# A minibinder against the helix and loops of ribosomal protein bS18

The surface covered by the binder consisted of a helix and its neighbouring loops on bS18, a protein of the bacterial small ribosomal subunit. It presented a nonpolar patch bordered by charged, mostly basic, side chains. The binder was a helical minibinder of 71 residues.

Target sequence: MAKKITKRGFTPKKFCRLCKNKVEEVDYKDTEFLQKFISEKGKILSTRITGNCAKHQRKIARAIKRARIMALLPFVGE

Starting design: QHFDAEFRRKHRGYFQKMVAVVELAEKDPKKRELVKEFDEILDEMVDKADSEESYLIYFKKLEKVYKKIPD

All structures, and all judgements that a change helped, harmed or preserved binding, were computed rather than measured.

At the start, binder residues F15, M18 and V19 of helix 1, F38 and L42 of helix 2, and L62 of helix 3 surrounded target M70, while M45 and V46 lay against target I69. Salt bridges joined binder R8 to target E78, binder E26 to target K29, binder D43 to target R62 and R66, and binder D47 to target R62. Each trial applied one or more replacements to the working design, the best design so far, and only an improvement was carried forward.

## Helix 1 and the C-terminal loop of the target

In trial 1, the Q16L mutant looked like an improvement in predicted binding. Q16, in helix 1, had made no lasting contact with the target, and the leucine only grazed target L72. One turn away, binder R12 gained a hydrogen bond to the backbone of target A71. The benefit may therefore have been partly indirect, arising from the way the helix settled against the loop. Q16L entered the working design.

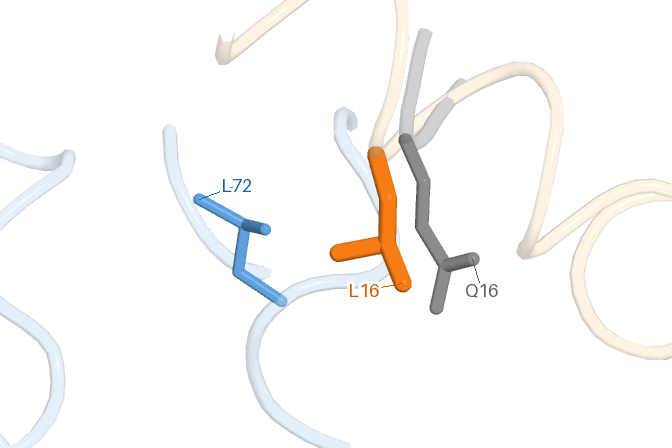
Q16L beside target L72, with the old side chain in gray, the new one in orange and the target in blue. These views use one predicted model apiece and draw its polar contacts as dashes; the description keeps to bonds found in a majority of the models.

Trial 2 assessed the A5V variant, and its predicted binding was weaker than that of the working design. Near the start of helix 1, alanine had just reached target E78, whereas valine pressed against it. Binder R8 and V46 also gained contact with target I69. Added contact thus brought no reward, perhaps because a larger nonpolar group screened the carboxylate from water without offering it a polar partner.

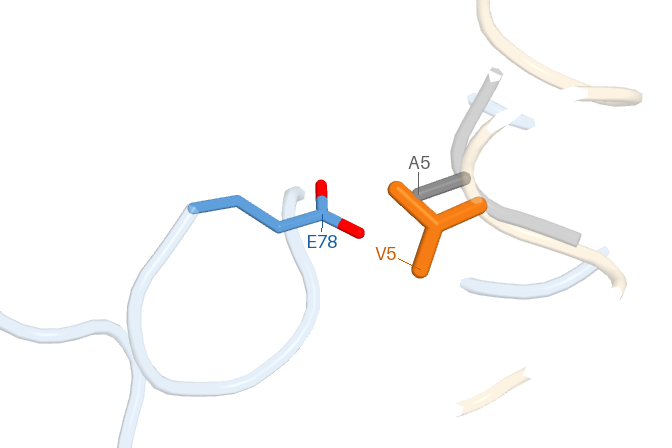
A5V beside target E78.

## The face of the target helix

For the binder carrying F38V, in trial 3, the modelled association was strongly disfavored. The ring of F38 had extended from helix 2 to target M70, and with valine in its place the binder could not be positioned reliably. Aromatic rings pair well with the polarizable sulfur of methionine, and a short, branched side chain probably could not fill that role.

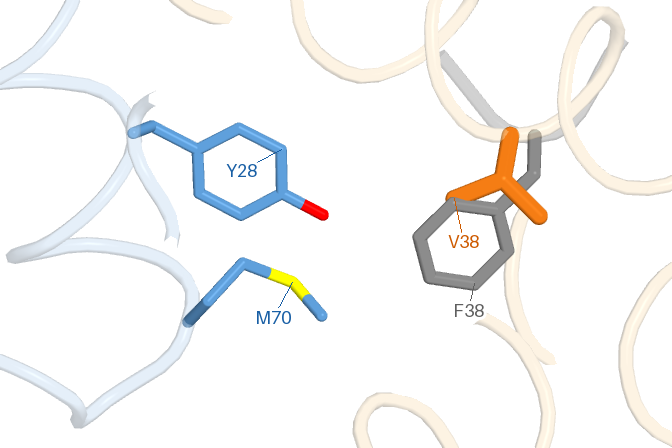
F38V with target Y28 and M70.

The F15L/D39H/V46L mutant of trial 4 looked like a large step backward in the predictions. In helix 1, L15 kept the phenylalanine's contact with target M70 but lost A71. In helix 2, H39 lay against target Y28 and formed a hydrogen bond to it, where aspartate had only brushed it. L46 retained target R62 and K65 but exchanged R66 for I69. The new hydrogen bond did not rescue the combination, and this trial alone could not assign the loss to any one replacement.

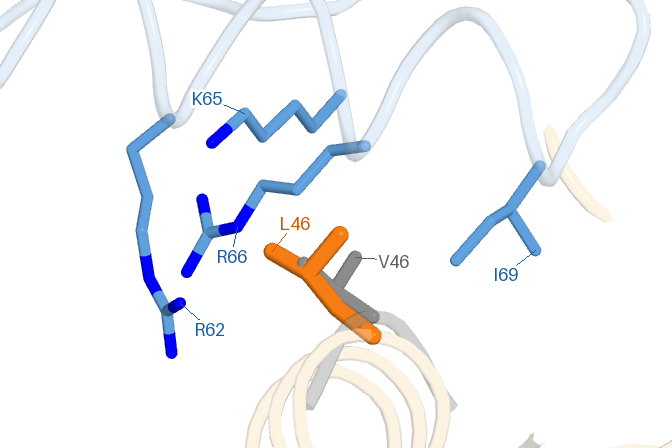
V46L among target R62, K65, R66 and I69.

Trial 5 concerned V46A, whose computed binding was far weaker than that of the working design. Valine had rested against target R62, K65 and R66, but alanine reached only K65, and the neighbouring salt bridge from binder D47 to target R62 disappeared. Lysine and arginine carry their charges on long hydrocarbon stems, so even a basic surface can seat a nonpolar group. Alanine was presumably too small for this seat.

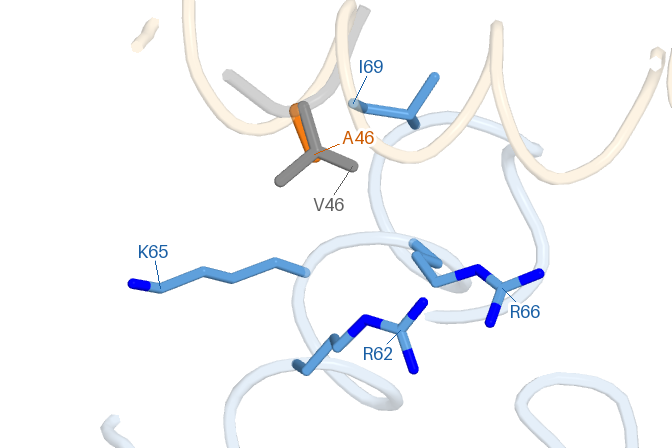
V46A among target R62, K65, R66 and I69.

With L42N, in trial 6, association was predicted to be heavily disfavored. L42 projected from the middle of helix 2 into a site formed by target Y28, R66, I69 and M70. The asparagine variant gave no dependable model of the complex, so its contacts were unknown. Although close to leucine in size, asparagine ends in an amide, which would probably be costly to bury among these side chains.

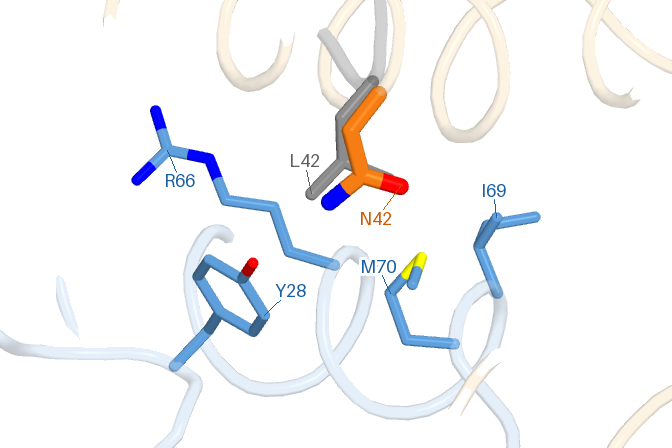
L42N, superimposed on the earlier design's pose, with target Y28, R66, I69 and M70.

## Around target K29 and M70

In trial 7, the E26Y mutant appeared to be a major setback for predicted binding. Glutamate, at the end of helix 1, had formed a salt bridge with target K29 while lying near the like charge of target D27. Tyrosine still touched K29 but could not form an ion pair. Neither it nor binder E23 now placed a negative charge close to target D27, which suggested that the salt bridge had been worth more than the relief from repulsion.

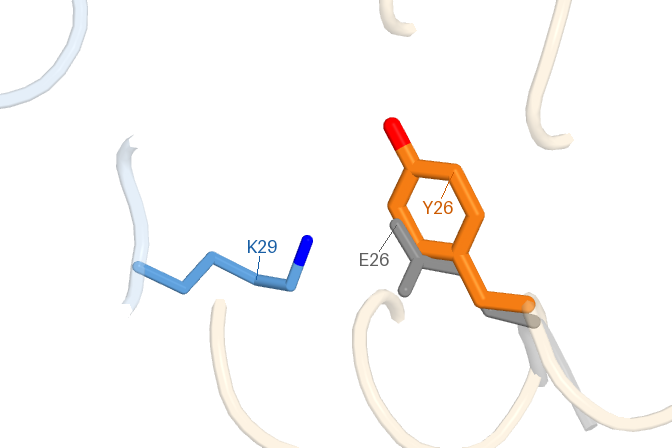
E26Y beside target K29.

The variant assessed in trial 8 was F38L, and its modelled binding fell far below that of the working design. Unlike phenylalanine, leucine held no persistent contact with target M70 or any other target residue. A new salt bridge between binder D39 and target R66 did not compensate. Together with F38V, this implied that nonpolar character alone was insufficient at position 38, and that the reach or flat face of the ring mattered.

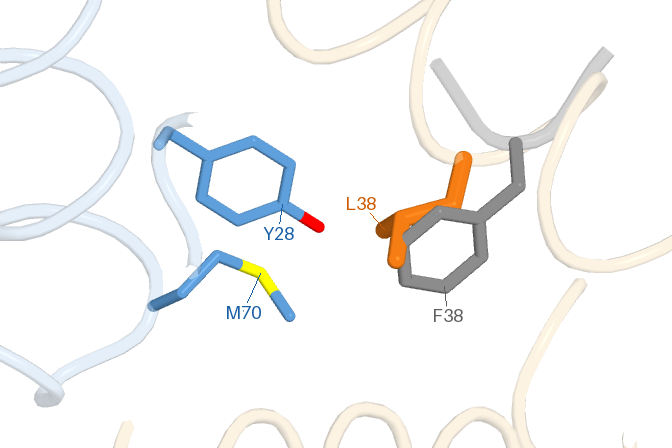
F38L with target Y28 and M70.

For the binder carrying L16F/D47E/L62G, in trial 9, the computed association was much less favorable. F16 spread across target Y28, K29, M70 and L72, but the binder shifted, and its R12 lost the hydrogen bond to target A71. E47 did not maintain the aspartate's salt bridge to target R62, which paired with binder D39. In helix 3, G62 gave up a light contact with target M70, and glycine may also have loosened the fold. The individual effects could not be separated.

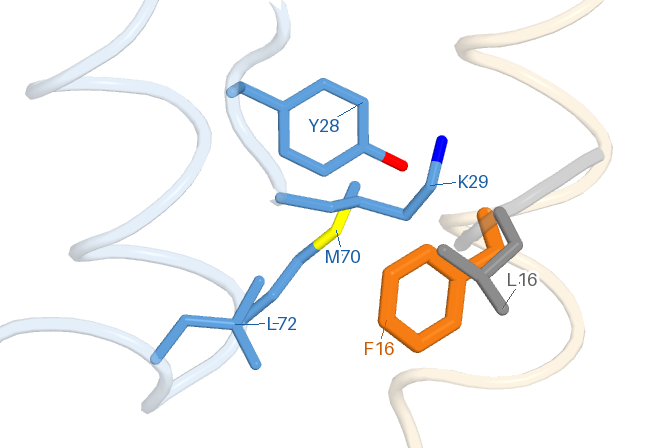
L16F with target Y28, K29, M70 and L72, the old binder superimposed on the new pose.

## The loops on either side of the patch

The H2S/R8V/F15L mutant of trial 10 looked neither better nor worse in predicted binding. All three replacements lay in helix 1. S2 lost the histidine's contact with target F75, and L15 kept target M70 but released A71. V8 forfeited the salt bridge to target E78, while retaining A71 and F75 and adding I69. Binder D4 and A5 also settled against target F75, so gains and losses may have cancelled. The working design stayed unchanged.

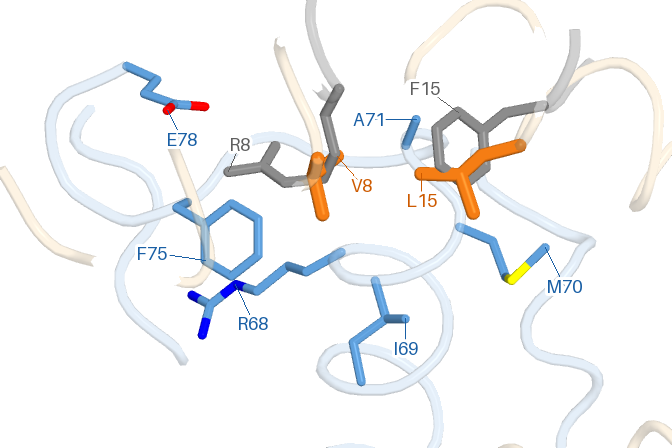
R8V and F15L with target R68, I69, M70, A71, F75 and E78.

Trial 11 examined R8V/E23R/D39H, whose predicted binding was stronger than that of the working design. V8 again traded the salt bridge for a nonpolar seat on target I69, A71 and F75. In helix 1, R23 removed a negative charge from the vicinity of target D27 and formed a hydrogen bond to the backbone of target K29. H39 again turned a glancing contact with target Y28 into close packing and a hydrogen bond. Binder R12 now leaned on target A71 without bonding to its backbone.

All three replacements were carried forward. Only E23R had not appeared before, but R8V and D39H had previously been combined with other changes, so the credit belonged to the set.

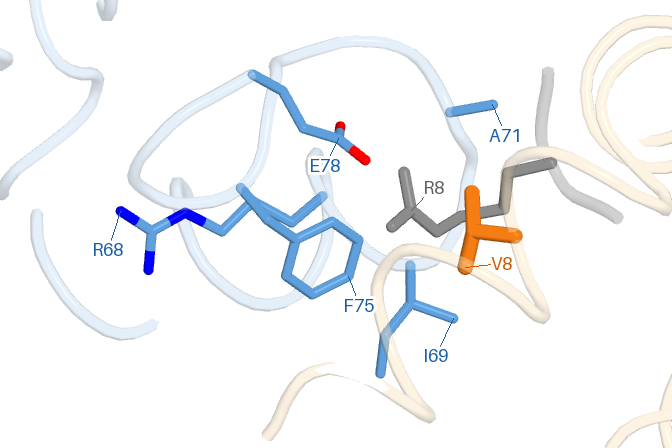
R8V with target R68, I69, A71, F75 and E78.

## The side chains flanking target I69

For the binder carrying L42Y, in trial 12, the predicted association was strongly disfavored relative to the new working design. Leucine had fitted among target Y28, R66, I69 and M70, whereas the tyrosine variant yielded no trustworthy placement. The phenolic ring was probably too large, and its hydroxyl may have been hard to bury. With L42N, this pointed to a site selective for both size and nonpolar character.

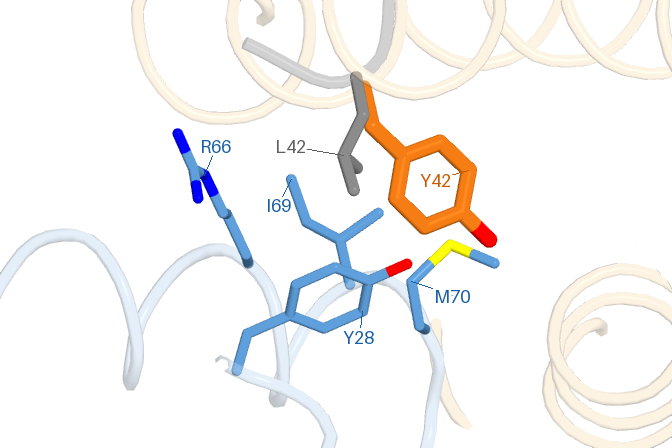
L42Y, superimposed on the earlier design's pose, with target Y28, R66, I69 and M70.

In trial 13, the V8Y mutant looked like a long step backward in computed binding. Tyrosine kept contact with target I69 and F75 and even formed a hydrogen bond to the I69 backbone. It lost target A71, however, and binder D4 and A5 came away from target F75. The rigid ring may have propped the start of helix 1 off the loop, in a space that had accommodated compact valine or flexible arginine.

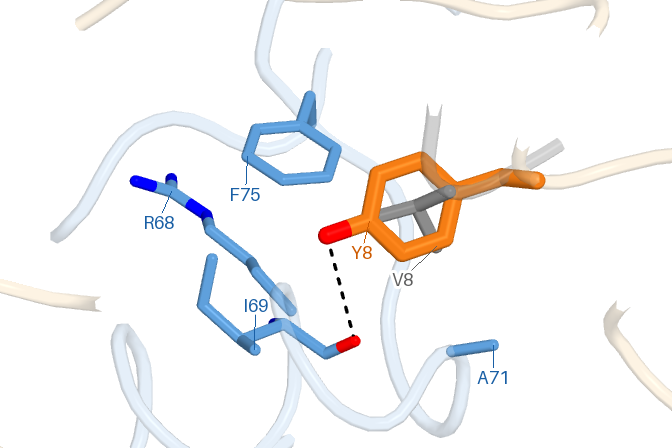
V8Y with target R68, I69, A71 and F75.

The subject of trial 14 was V46Y, and its modelled binding was much weaker than that of the working design. Valine had touched target K65, R66 and I69 in this background, and tyrosine kept only K65 and I69. The leucine and alanine variants at this position had also lost target R66. The recurring loss suggested that the short, branched shape of valine matched this stretch of the target helix particularly well.

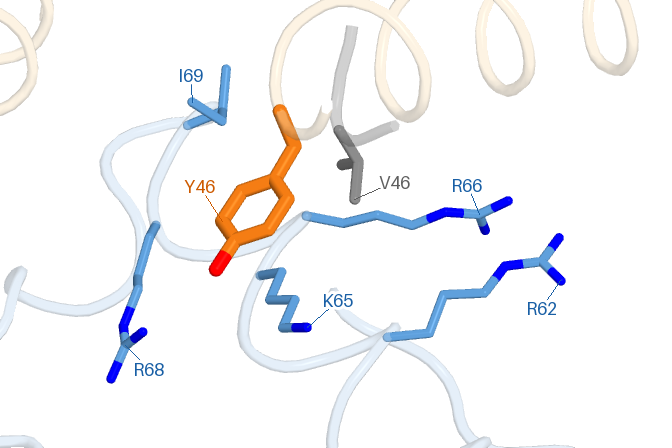
V46Y among target R62, K65, R66, R68 and I69.

## Target A71 and the rim of the interface

With L16H, in trial 15, the predicted association was on par with that of the working design. Leucine by now rested against target A71, and histidine preserved that contact while adding a hydrogen bond to its backbone. Binder R9 also gained a salt bridge with target E78. These polar interactions may only have repaid the cost of removing water from the groups involved. Position 16 apparently did not require a purely nonpolar residue, but leucine was retained.

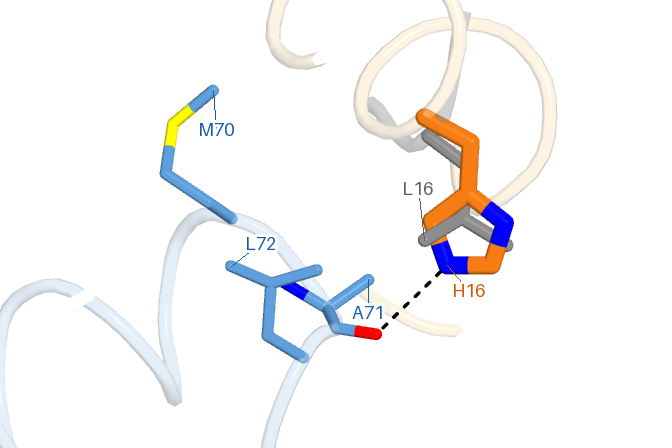
L16H with target M70, A71 and L72.

The F15L mutant, tested alone in trial 16, looked like an even exchange in the predictions. Phenylalanine had touched target I69 and M70, and leucine touched M70 and A71. In contrast to the same replacement at binder position 38, this one preserved contact with the methionine, which may explain the tolerance. It also made F15L a less likely cause of the loss in trial 4, although the background differed. F15 remained in the working design.

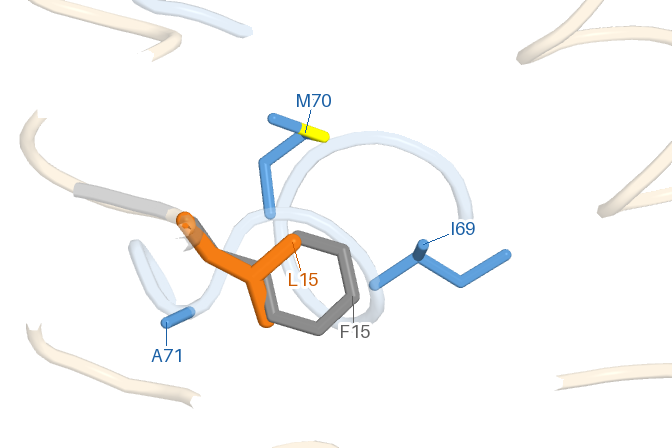
F15L with target I69, M70 and A71.

Trial 17 assessed E26A/M45L/Y55F, and its computed binding was weaker than that of the working design. A26 lost the salt bridge to target K29 and made no other lasting contact. In helix 2, L45 lay against target I69 as methionine had, although binder V46 lost its contact there. In helix 3, F55 still skimmed target I69 but no longer F75. The missing ion pair was a plausible cause in view of E26Y, but the other replacements could not be excluded.

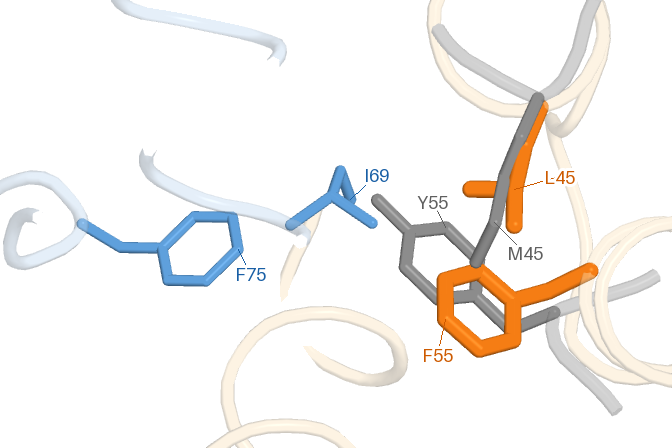
M45L and Y55F with target I69 and F75.

## The interface as a whole

The best design overall came from trial 11. It carried R8V/Q16L/E23R/D39H, had a confidently modelled interface, and was predicted to bind better than the starting design.

Final design: QHFDAEFVRKHRGYFLKMVAVVRLAEKDPKKRELVKEFHEILDEMVDKADSEESYLIYFKKLEKVYKKIPD

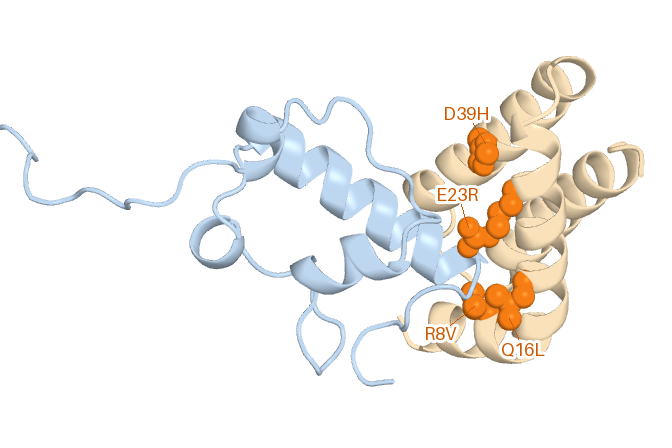
The whole final complex, with the target in pale blue, the binder in pale orange and the side chains that differ from the start as orange spheres.

The predictions favored a closely fitted nonpolar centre over the target helix, carried by three residues of binder helix 2: an aromatic F38 reaching target M70, a leucine at 42 between target Y28, R66, I69 and M70, and a compact valine at 46 against target K65 and R66. Smaller aliphatic residues at 38, polar or bulky ones at 42, and either shrinking or enlarging 46 were strongly disfavored. Helix 1 allowed more freedom, accepting phenylalanine or leucine at 15 and leucine or histidine at 16.

At the rim, the predictions favored an acidic residue at binder position 26 facing target K29, together with the combination of a small nonpolar residue at 8, arginine at 23 and histidine at 39. Binder D43 and D47 remained paired with the target's arginines, though neither was tested alone. Valine at binder position 5 and tyrosine at 8 were best avoided, and an added contact or hydrogen bond was not in itself a sign of stronger predicted binding.